Designing a nanobody against TsaB

The target is bacterial TsaB, the dimerization subunit of the tRNA threonylcarbamoyltransferase complex.

Target sequence: MNFISIDAVTEKSNISLFINNKCVSEYNDCKNSSHLPAAIKLCMQKNNLNLKELDYIAVTIGPGSYTGIRVGLSISQGIAYSLSIPIVPINTMDFLFCSSALIGDEDKIIGFPSYGNKLIYFSVINGVRSENKVVDVKLLKDKRIYGAHLDRFDKVINYKEIDISSKLIGIYSIENYSELSTNEMSKVAPVYLDLYGVQIND

Starting nanobody, numbered sequentially along the chain: EVKLVESGGGLVQPGGSLRLSCAASGSTDDIYVMGWYRQTPGKQRDLVADIKIFGLRTYGDSVKGRFTISRDNTKNTVYLQMNSLKPEDTAVYYCYGKEPDGSEYWGQGTQVTVSS

A model of the two together, with the target as the first chain:
């Protein structure tokens, strides 16, 4: 299948173009989510692919940057609607859980930044994932935390990075297409960070 | 391009255990599936187990519950833990890798022999 994958977890949105399930281009533009439509156009033109040849769009829906997630999802919904193609919405914490399962079979703590000095985390014990929790990072002092975008906490926790990229998001979408793909784009909502683990659907 | 190197084969008694490893090197960024096939003389290669980048596993029916596949993406390495080995498990075990576009890669194979 041919598709665009959008990593909008931070304000610095990244995209990958996949042709026949192979990543052929990555655009890692850093600063401004308003450039995302232009980045998509550039990637498509560089690879001589028409928008009508897209089969779906994969996009992160959060948790993550409030602005990044909303813009990435809105652009994805707009393109998918105009082309009558599905989207593959990808939860950031589900992605991190699946990625962490391949590092080894040890018990782990998986984290992601929340507001201020807080992080959202869960534990994996004997392969079983706990509920998400949000805590002040001080409560996790010196603990080994696997995750992404935790660099600012590196002096408080023992941070071990799990890669997030639009390429990896794209590969994740291939593996999970039959489970996650939806034609109901207007019903896909961002997953916002809550101070306590209640996830808002819609 | 992509090179797959197996290790861990050998001779083991029935009921014993063995752990195979396969390391991928080269242009490994696109290796979507890694796993193991086995072949006995005069037969086709049969799927033993595979694992995708994000942990989806497939096992052959004859090895379910006895063999466990795992993958370390940081080392581009796949492992096959083989428990409760039977004489029927005697074969050449080939490491296998696949790209999303269908390109396939094979190791040279390692012999596993289950015999008293």
């Amino acid at each position: 299948m041919n598709f665009i994958s959008i990593d909008a977890v931070t304000e610095k949105s990244n995209i990958s173009l996949f042709i026949n399930n192979k990543c052929v281009s990555e655009y890692n533009d850093c600063k401004n989510s308003s450039h995302l439509p232009a980045a998509i156009k550039l990637c498509m033109q560089k690879n001589n692919l028409n928008l009508k040849e897209l089969d779906y769009i994969a996009v992160t829906i959060g948790p993550g940057s409030y602005t990044g997630i909303r813009v990435g999802l809105s652009i994805s919904q707009g393109i998918a609607y105009s082309l009558s193609i599905p989207i593959v919405p990808i939860n950031t914490m589900d992605f991190l859980f699946c990625s962490s399962a391949l590092i080894g079979d040890e018990d782990k703590i998986i984290g992601f930044p929340s507001y201020g000095n807080k992080l959202i985390y869960f534990s994996v014990i004997n392969g079983v994932r706990s509920e998400n929790k949000v805590v002040d990072v001080k409560l996790l002092k010196d603990k080994r935390i696997y995750g992404a975008h935790l660099d600012r906490f590196d002096k408080v926790i023992n941070y071990k990075e799990i890669d997030i990229s639009s390429k990896l998001i794209g590969i994740y979408s291939i593996e999970n297409y039959s489970e996650l793909s939806t034609n109901e784009m207007s019903k896909v909502a961002p997953v916002y960070l809550d101070l306590y683990g209640v996830q808002i659907n819609d | 391009e992509v090179k797959l190197v197996e290790s861990g084969g050998g001779l083991v008694q029935p009921g014993g255990s063995l752990r195979l490893s396969c390391a991928a090197s080269g242009s490994t960024d696109d290796i979507y599936v890694m796993g193991w096939y086995r072949q006995t003389p005069g037969k086709q290669r049969d799927l033993v187990a595979d694992i995708k980048i994000f942990g989806l596993r497939t096992y052959g029916d004859s090895v379910k519950g006895r063999f466990t596949i795992s993958r370390d993406n940081t080392k581009n390495t796949v492992y096959l833990q083989m428990n409760s080995l039977k004489p029927e498990d005697t074969a050449v075990y080939y490491c296998y890798g696949k790209e999303p576009d269908g390109s396939e890669y094979w190791g040279q194979g390692t012999q596993v022999t289950v015999s008293s």

All structures and binding outcomes described here are computed, and none has been measured.

The first variant carries G55->L in the nanobody's CDR2, and it scores below the starting design. G55 only grazes target L102 and E175, and with leucine there the complex cannot be modelled reliably. Glycine may allow a tight approach or a backbone turn that leucine does not.

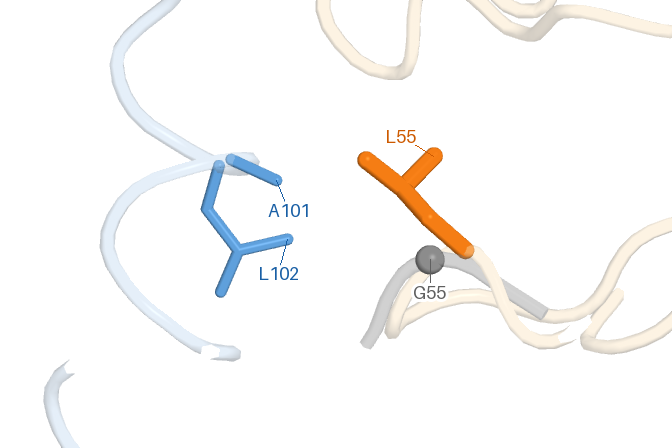
G55->L near target A101 and L102, with the old side chain in gray, the new one in orange and target residues in blue. These views use one predicted model apiece and draw its polar contacts as dashes; only those that persist from model to model count as bonds in the text.

The mutation I51->E, also in CDR2, gives a predicted loss. I51 has no steady contact with the target, and the variant has no dependable binding pose, so contacts do not explain the result. A charge may be a poor substitute for a hydrophobic side chain that supports the loop.

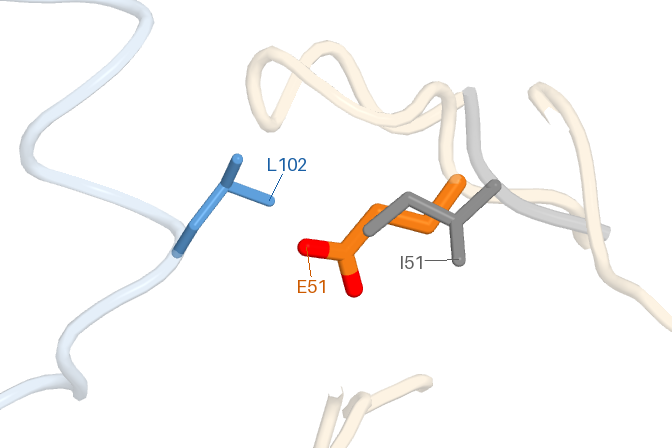
I51->E beside target L102.

Combining I53->R in CDR2 with D101->I in CDR3 is expected to reduce affinity. Binder I53 rests against target I171 and hydrogen-bonds to E175 through its backbone, while binder D101 lies against target K22. The variant cannot be placed with confidence, and either mutation could be responsible.

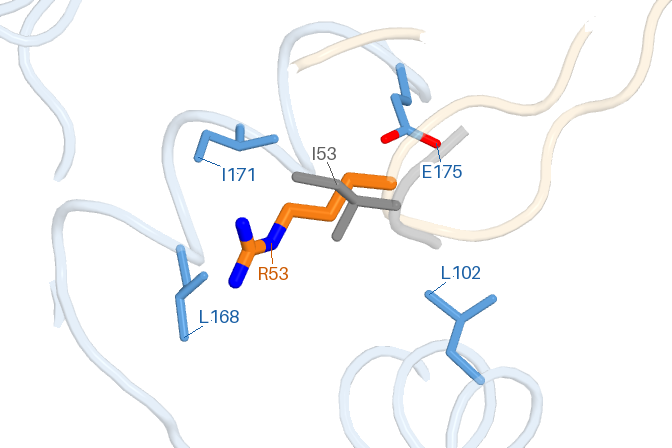
I53->R with target L102, L168, I171 and E175.

With F54->Y in CDR2, the design comes out behind in the prediction. Binder F54 nestles among target F95, C98, S99, L168, I171, Y172 and E175, and its backbone hydrogen-bonds to E175. Tyrosine adds only a hydroxyl, yet no reliable pose emerges, suggesting that this largely hydrophobic pocket accommodates the extra polar group poorly.

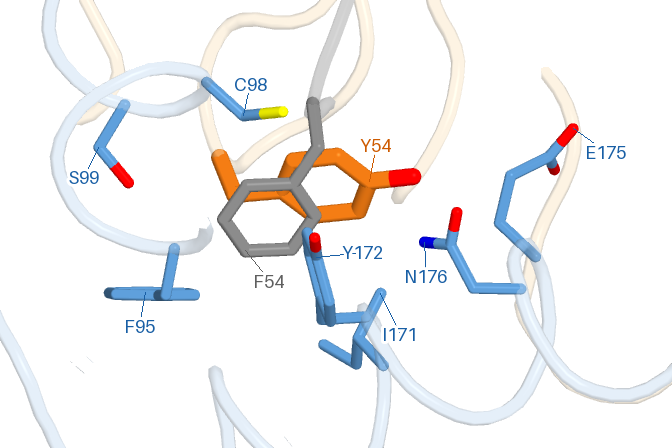
F54->Y among target F95, C98, S99, I171, Y172, E175 and N176.

The CDR2 mutation L56->K brings a predicted gain. Leucine merely brushes target E175, whereas lysine hydrogen-bonds to the backbone of E175 and forms a salt bridge with target E179. A long, positively charged side chain suits this acidic stretch of helix, which plausibly outweighs the lost contact between binder I53 and target I171. K56 is carried forward in the new running best.

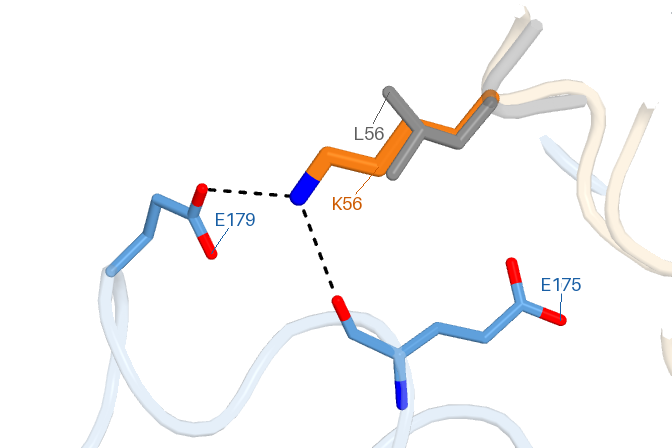
L56->K beside target E175 and E179.

A variant with F54->I in CDR2 and D101->H in CDR3 scores below the running best. It replaces both the ring in the pocket and the aspartate that now forms a salt bridge with target K22. The resulting pose is too uncertain to show which change matters.

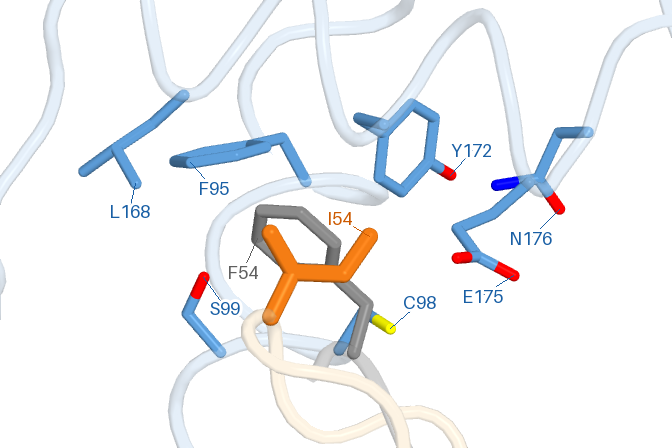
F54->I with target F95, C98, S99, L168, Y172, E175 and N176.

In CDR1, D30->E leaves the prediction about level. Binder D30 forms a salt bridge with target K167, while the longer glutamate only skims target K22. That salt bridge appears to contribute little, and the running best keeps D30.

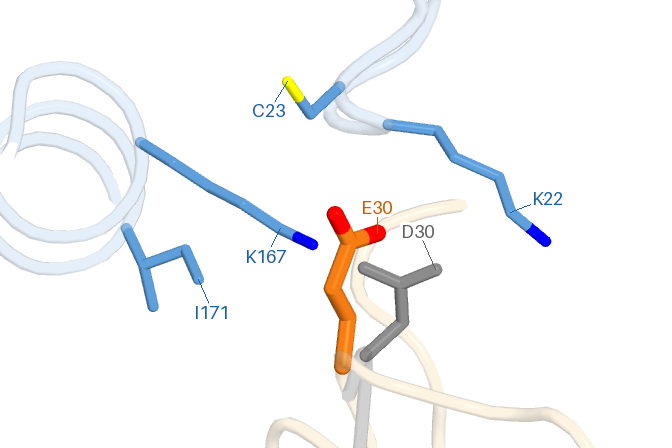
D30->E near target K22, C23, K167 and I171.

The CDR3 mutation D101->S scores about the same as the running best. Serine gives up the contact and salt bridge with target K22 and lightly touches target N20 and N21, while binder K56 gains a hydrogen bond to target N176. The K22 salt bridge seems dispensable, or at least easily offset. The mutation is not kept.

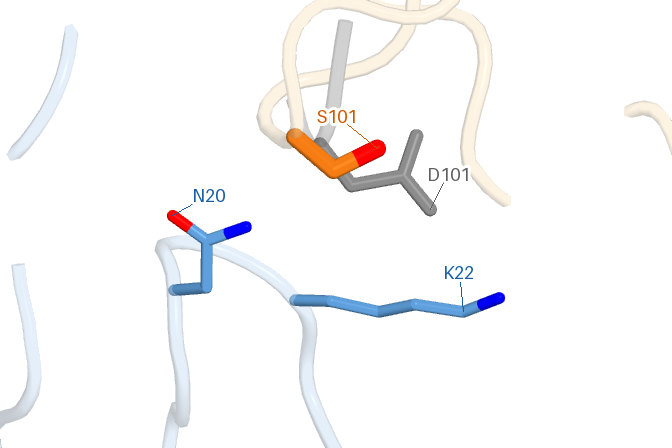
D101->S near target N20 and K22.

Together, G55->N and K56->R in CDR2 produce a predicted loss. They replace the glycine near target L102 and the lysine that engages target E175 and E179, and leave no trustworthy pose. Arginine preserves the charge, so losing glycine is a reasonable suspect, but the pair does not isolate it.

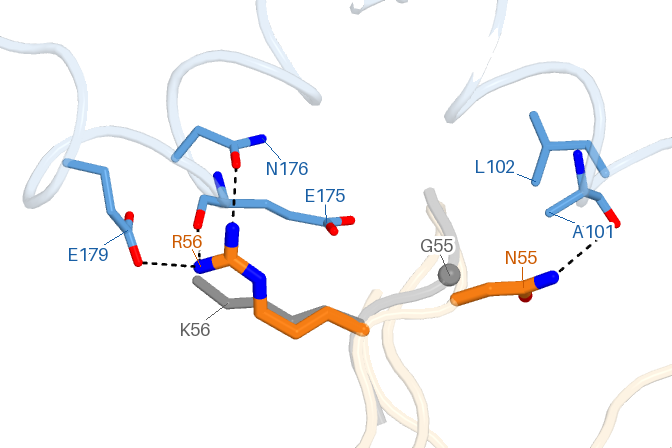
G55->N and K56->R with target A101, L102, E175, N176 and E179.

The CDR2 pair F54->W and G55->L comes out far behind in the prediction. A larger ring replaces the one in the target's pocket, a branched side chain replaces the neighboring glycine, and no convincing complex is modelled. G55->L is already unfavorable alone in the starting design, and tryptophan may add to the crowding.

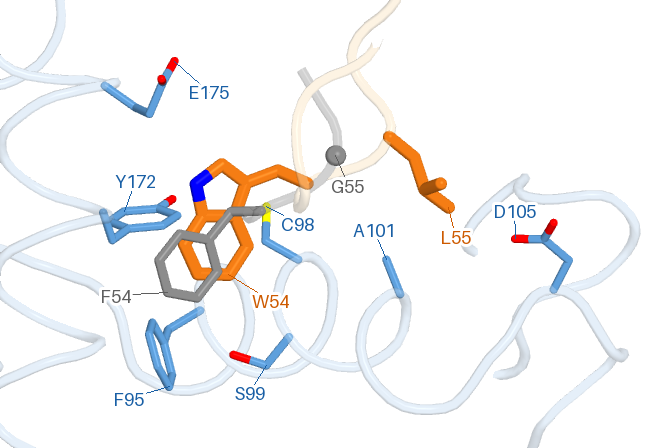
F54->W and G55->L with target F95, C98, S99, A101, D105, Y172 and E175.

Pairing G55->H in CDR2 with P100->H in CDR3 is expected to reduce affinity. Binder G55 lies close to target L102 and E175, and binder P100 rests on target N21. The variant has no dependable pose. Glycine and proline both shape the backbone, so either replacement could disturb its loop.

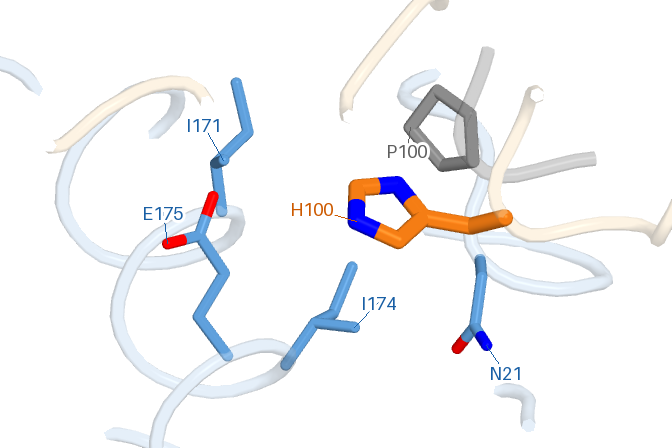
P100->H near target N21, I171, I174 and E175.

The CDR2 mutation F54->A yields a large predicted gain. Alanine gives up the ring's contacts with target F95, C98, S99 and L168, but still touches I171, Y172 and E175 and keeps the backbone hydrogen bond to E175. The nanobody also shifts its pose. Binder framework residue R19 forms a salt bridge with target D105, and binder R57 lies against target F97 and hydrogen-bonds to its backbone. Meanwhile, CDR3 loses the contact from P100 to target N21 and the salt bridge from D101 to target K22.

The likely lesson is that the ring, for all its contacts, holds the nanobody in a less favorable orientation. A small side chain seems to let CDR2 and the framework settle against the target together. A54 joins K56 in the running best.

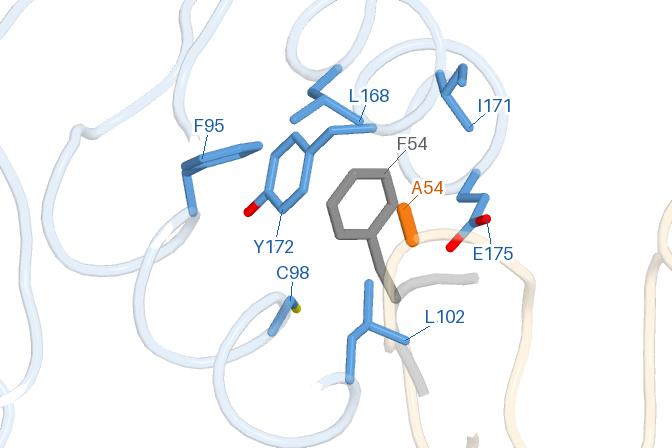
F54->A among target F95, C98, L102, L168, I171, Y172 and E175.

At the same position, A54->R scores below the new running best. Arginine reaches target F95 and L168 and hydrogen-bonds to S99, and binder R71 and N73 gain backbone hydrogen bonds to target L102, I103 and G104. However, binder K56 and R57 lose their hydrogen bonds to the backbone of target E175 and F97, respectively, and binder T68 loses contact with target D105. Refilling the pocket apparently disturbs better interactions nearby, and placing a charge in hydrophobic surroundings may carry its own cost.

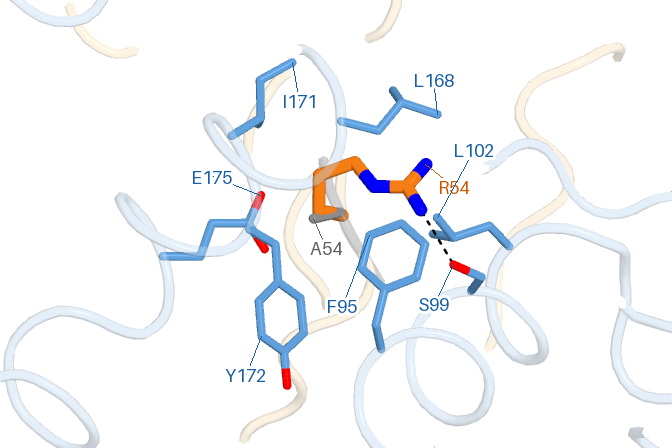
A54->R among target F95, S99, L102, L168, I171, Y172 and E175.

With R57->S in CDR2, predicted affinity is essentially unchanged. Arginine lies against target F97 and A101 and hydrogen-bonds to the F97 backbone, while serine barely reaches A101. Arginine's contacts therefore seem to bring little net benefit, perhaps because they partly bury its charge. The running best stays as it is.

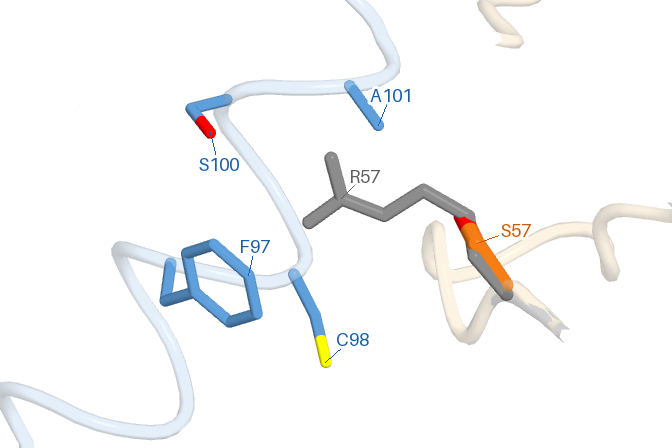
R57->S beside target F97, C98, S100 and A101.

A variant with Y32->N in CDR1 and R57->M in CDR2 comes out ahead in the prediction. Binder Y32 touches target E175, whereas asparagine makes no steady contact. Methionine loses arginine's hydrogen bond but keeps the packing against target F97 and A101, a nonpolar patch suited to its flexible, uncharged side chain. Elsewhere, binder T68 gains contact with target G127, while binder A54 and R71 lose packing against target E175 and L102, respectively. Neither mutation is tested alone, so the credit belongs to the pair, and both enter the running best.

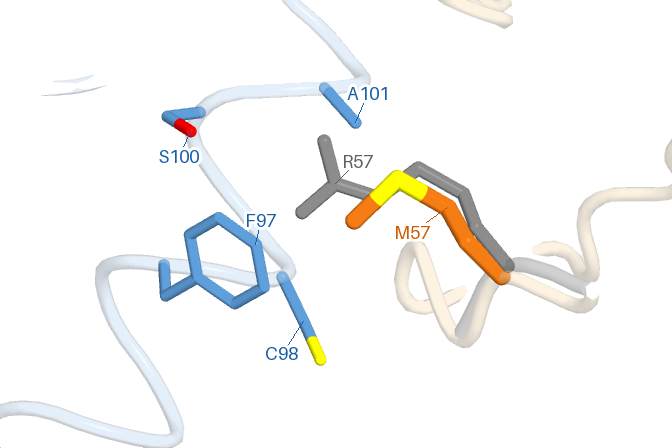
R57->M beside target F97, C98, S100 and A101.

Restoring the original ring with A54->F causes a large predicted loss. Phenylalanine regains its extensive pocket contacts, and the pose shifts again. Binder N73 meets target L102, and CDR3 returns to target K22 and N21 through E99 and P100. Lost are the salt bridge from binder R19 to target D105 and the packing of binder I51 and M57 against target A101 and F97. This reversal supports the inference that the side chain at binder position 54 governs the orientation of the whole nanobody.

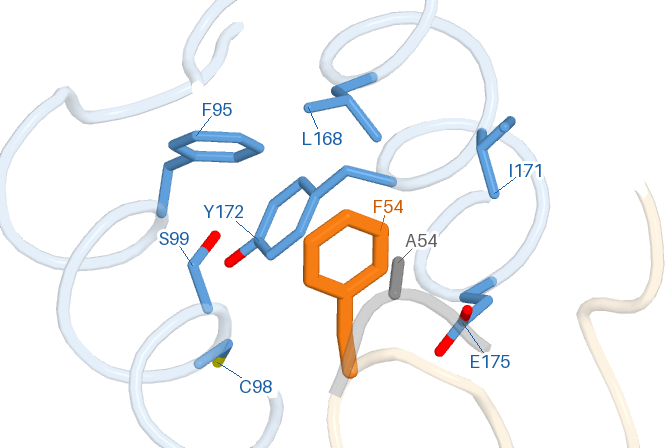
A54->F among target F95, C98, S99, L168, I171, Y172 and E175.

The best design overall carries Y32->N, F54->A, L56->K and R57->M. It scores far above the starting design, and its interface is predicted with confidence.

Final sequence: EVKLVESGGGLVQPGGSLRLSCAASGSTDDINVMGWYRQTPGKQRDLVADIKIAGKMTYGDSVKGRFTISRDNTKNTVYLQMNSLKPEDTAVYYCYGKEPDGSEYWGQGTQVTVSS

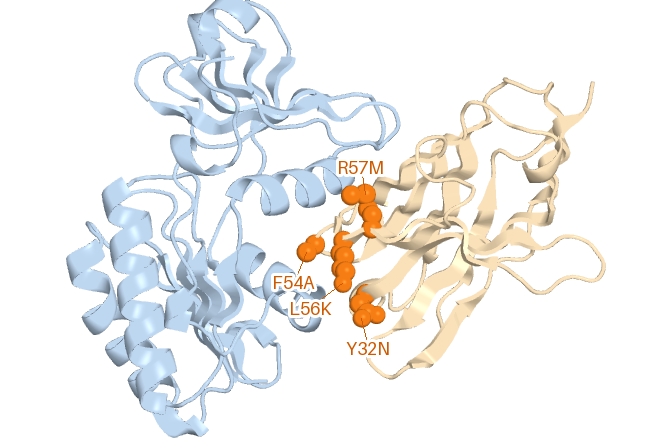
The final complex, with the target in pale blue, the nanobody in pale orange and the side chains that differ from the start as orange spheres.

The predictions favor a binder that meets TsaB with CDR2 and the adjoining framework. Against the target helix bearing I171, Y172, E175 and E179, they favor a small alanine at binder position 54 and a lysine at 56 that can pair with E179. Target E175 is a hub, touched by binder K52 and hydrogen-bonded by K56 and the backbone of I53 and A54. On the helical patch formed by target F97 and A101, the favored design places hydrophobic I51 and M57, the latter supported only in combination with N32, and binder R71 adds a backbone hydrogen bond to A101.

The target's loops are met by polar framework residues. Binder R19 forms a salt bridge with target D105, which S70 hydrogen-bonds and Q81 touches, while binder T68 hydrogen-bonds to the backbone of target N126 and G127 and binder N83 to N126. These positions are not varied, so their roles rest on the modelled structure alone.

The predictions disfavor bulky side chains at binder position 54, however well they seem to fill the pocket, as well as glutamate at 51. They also favor keeping G55, since every variant that replaces it falls behind. Salt bridges from CDR1 and CDR3 to target K167 and K22 appear to offer little and are absent from the best design.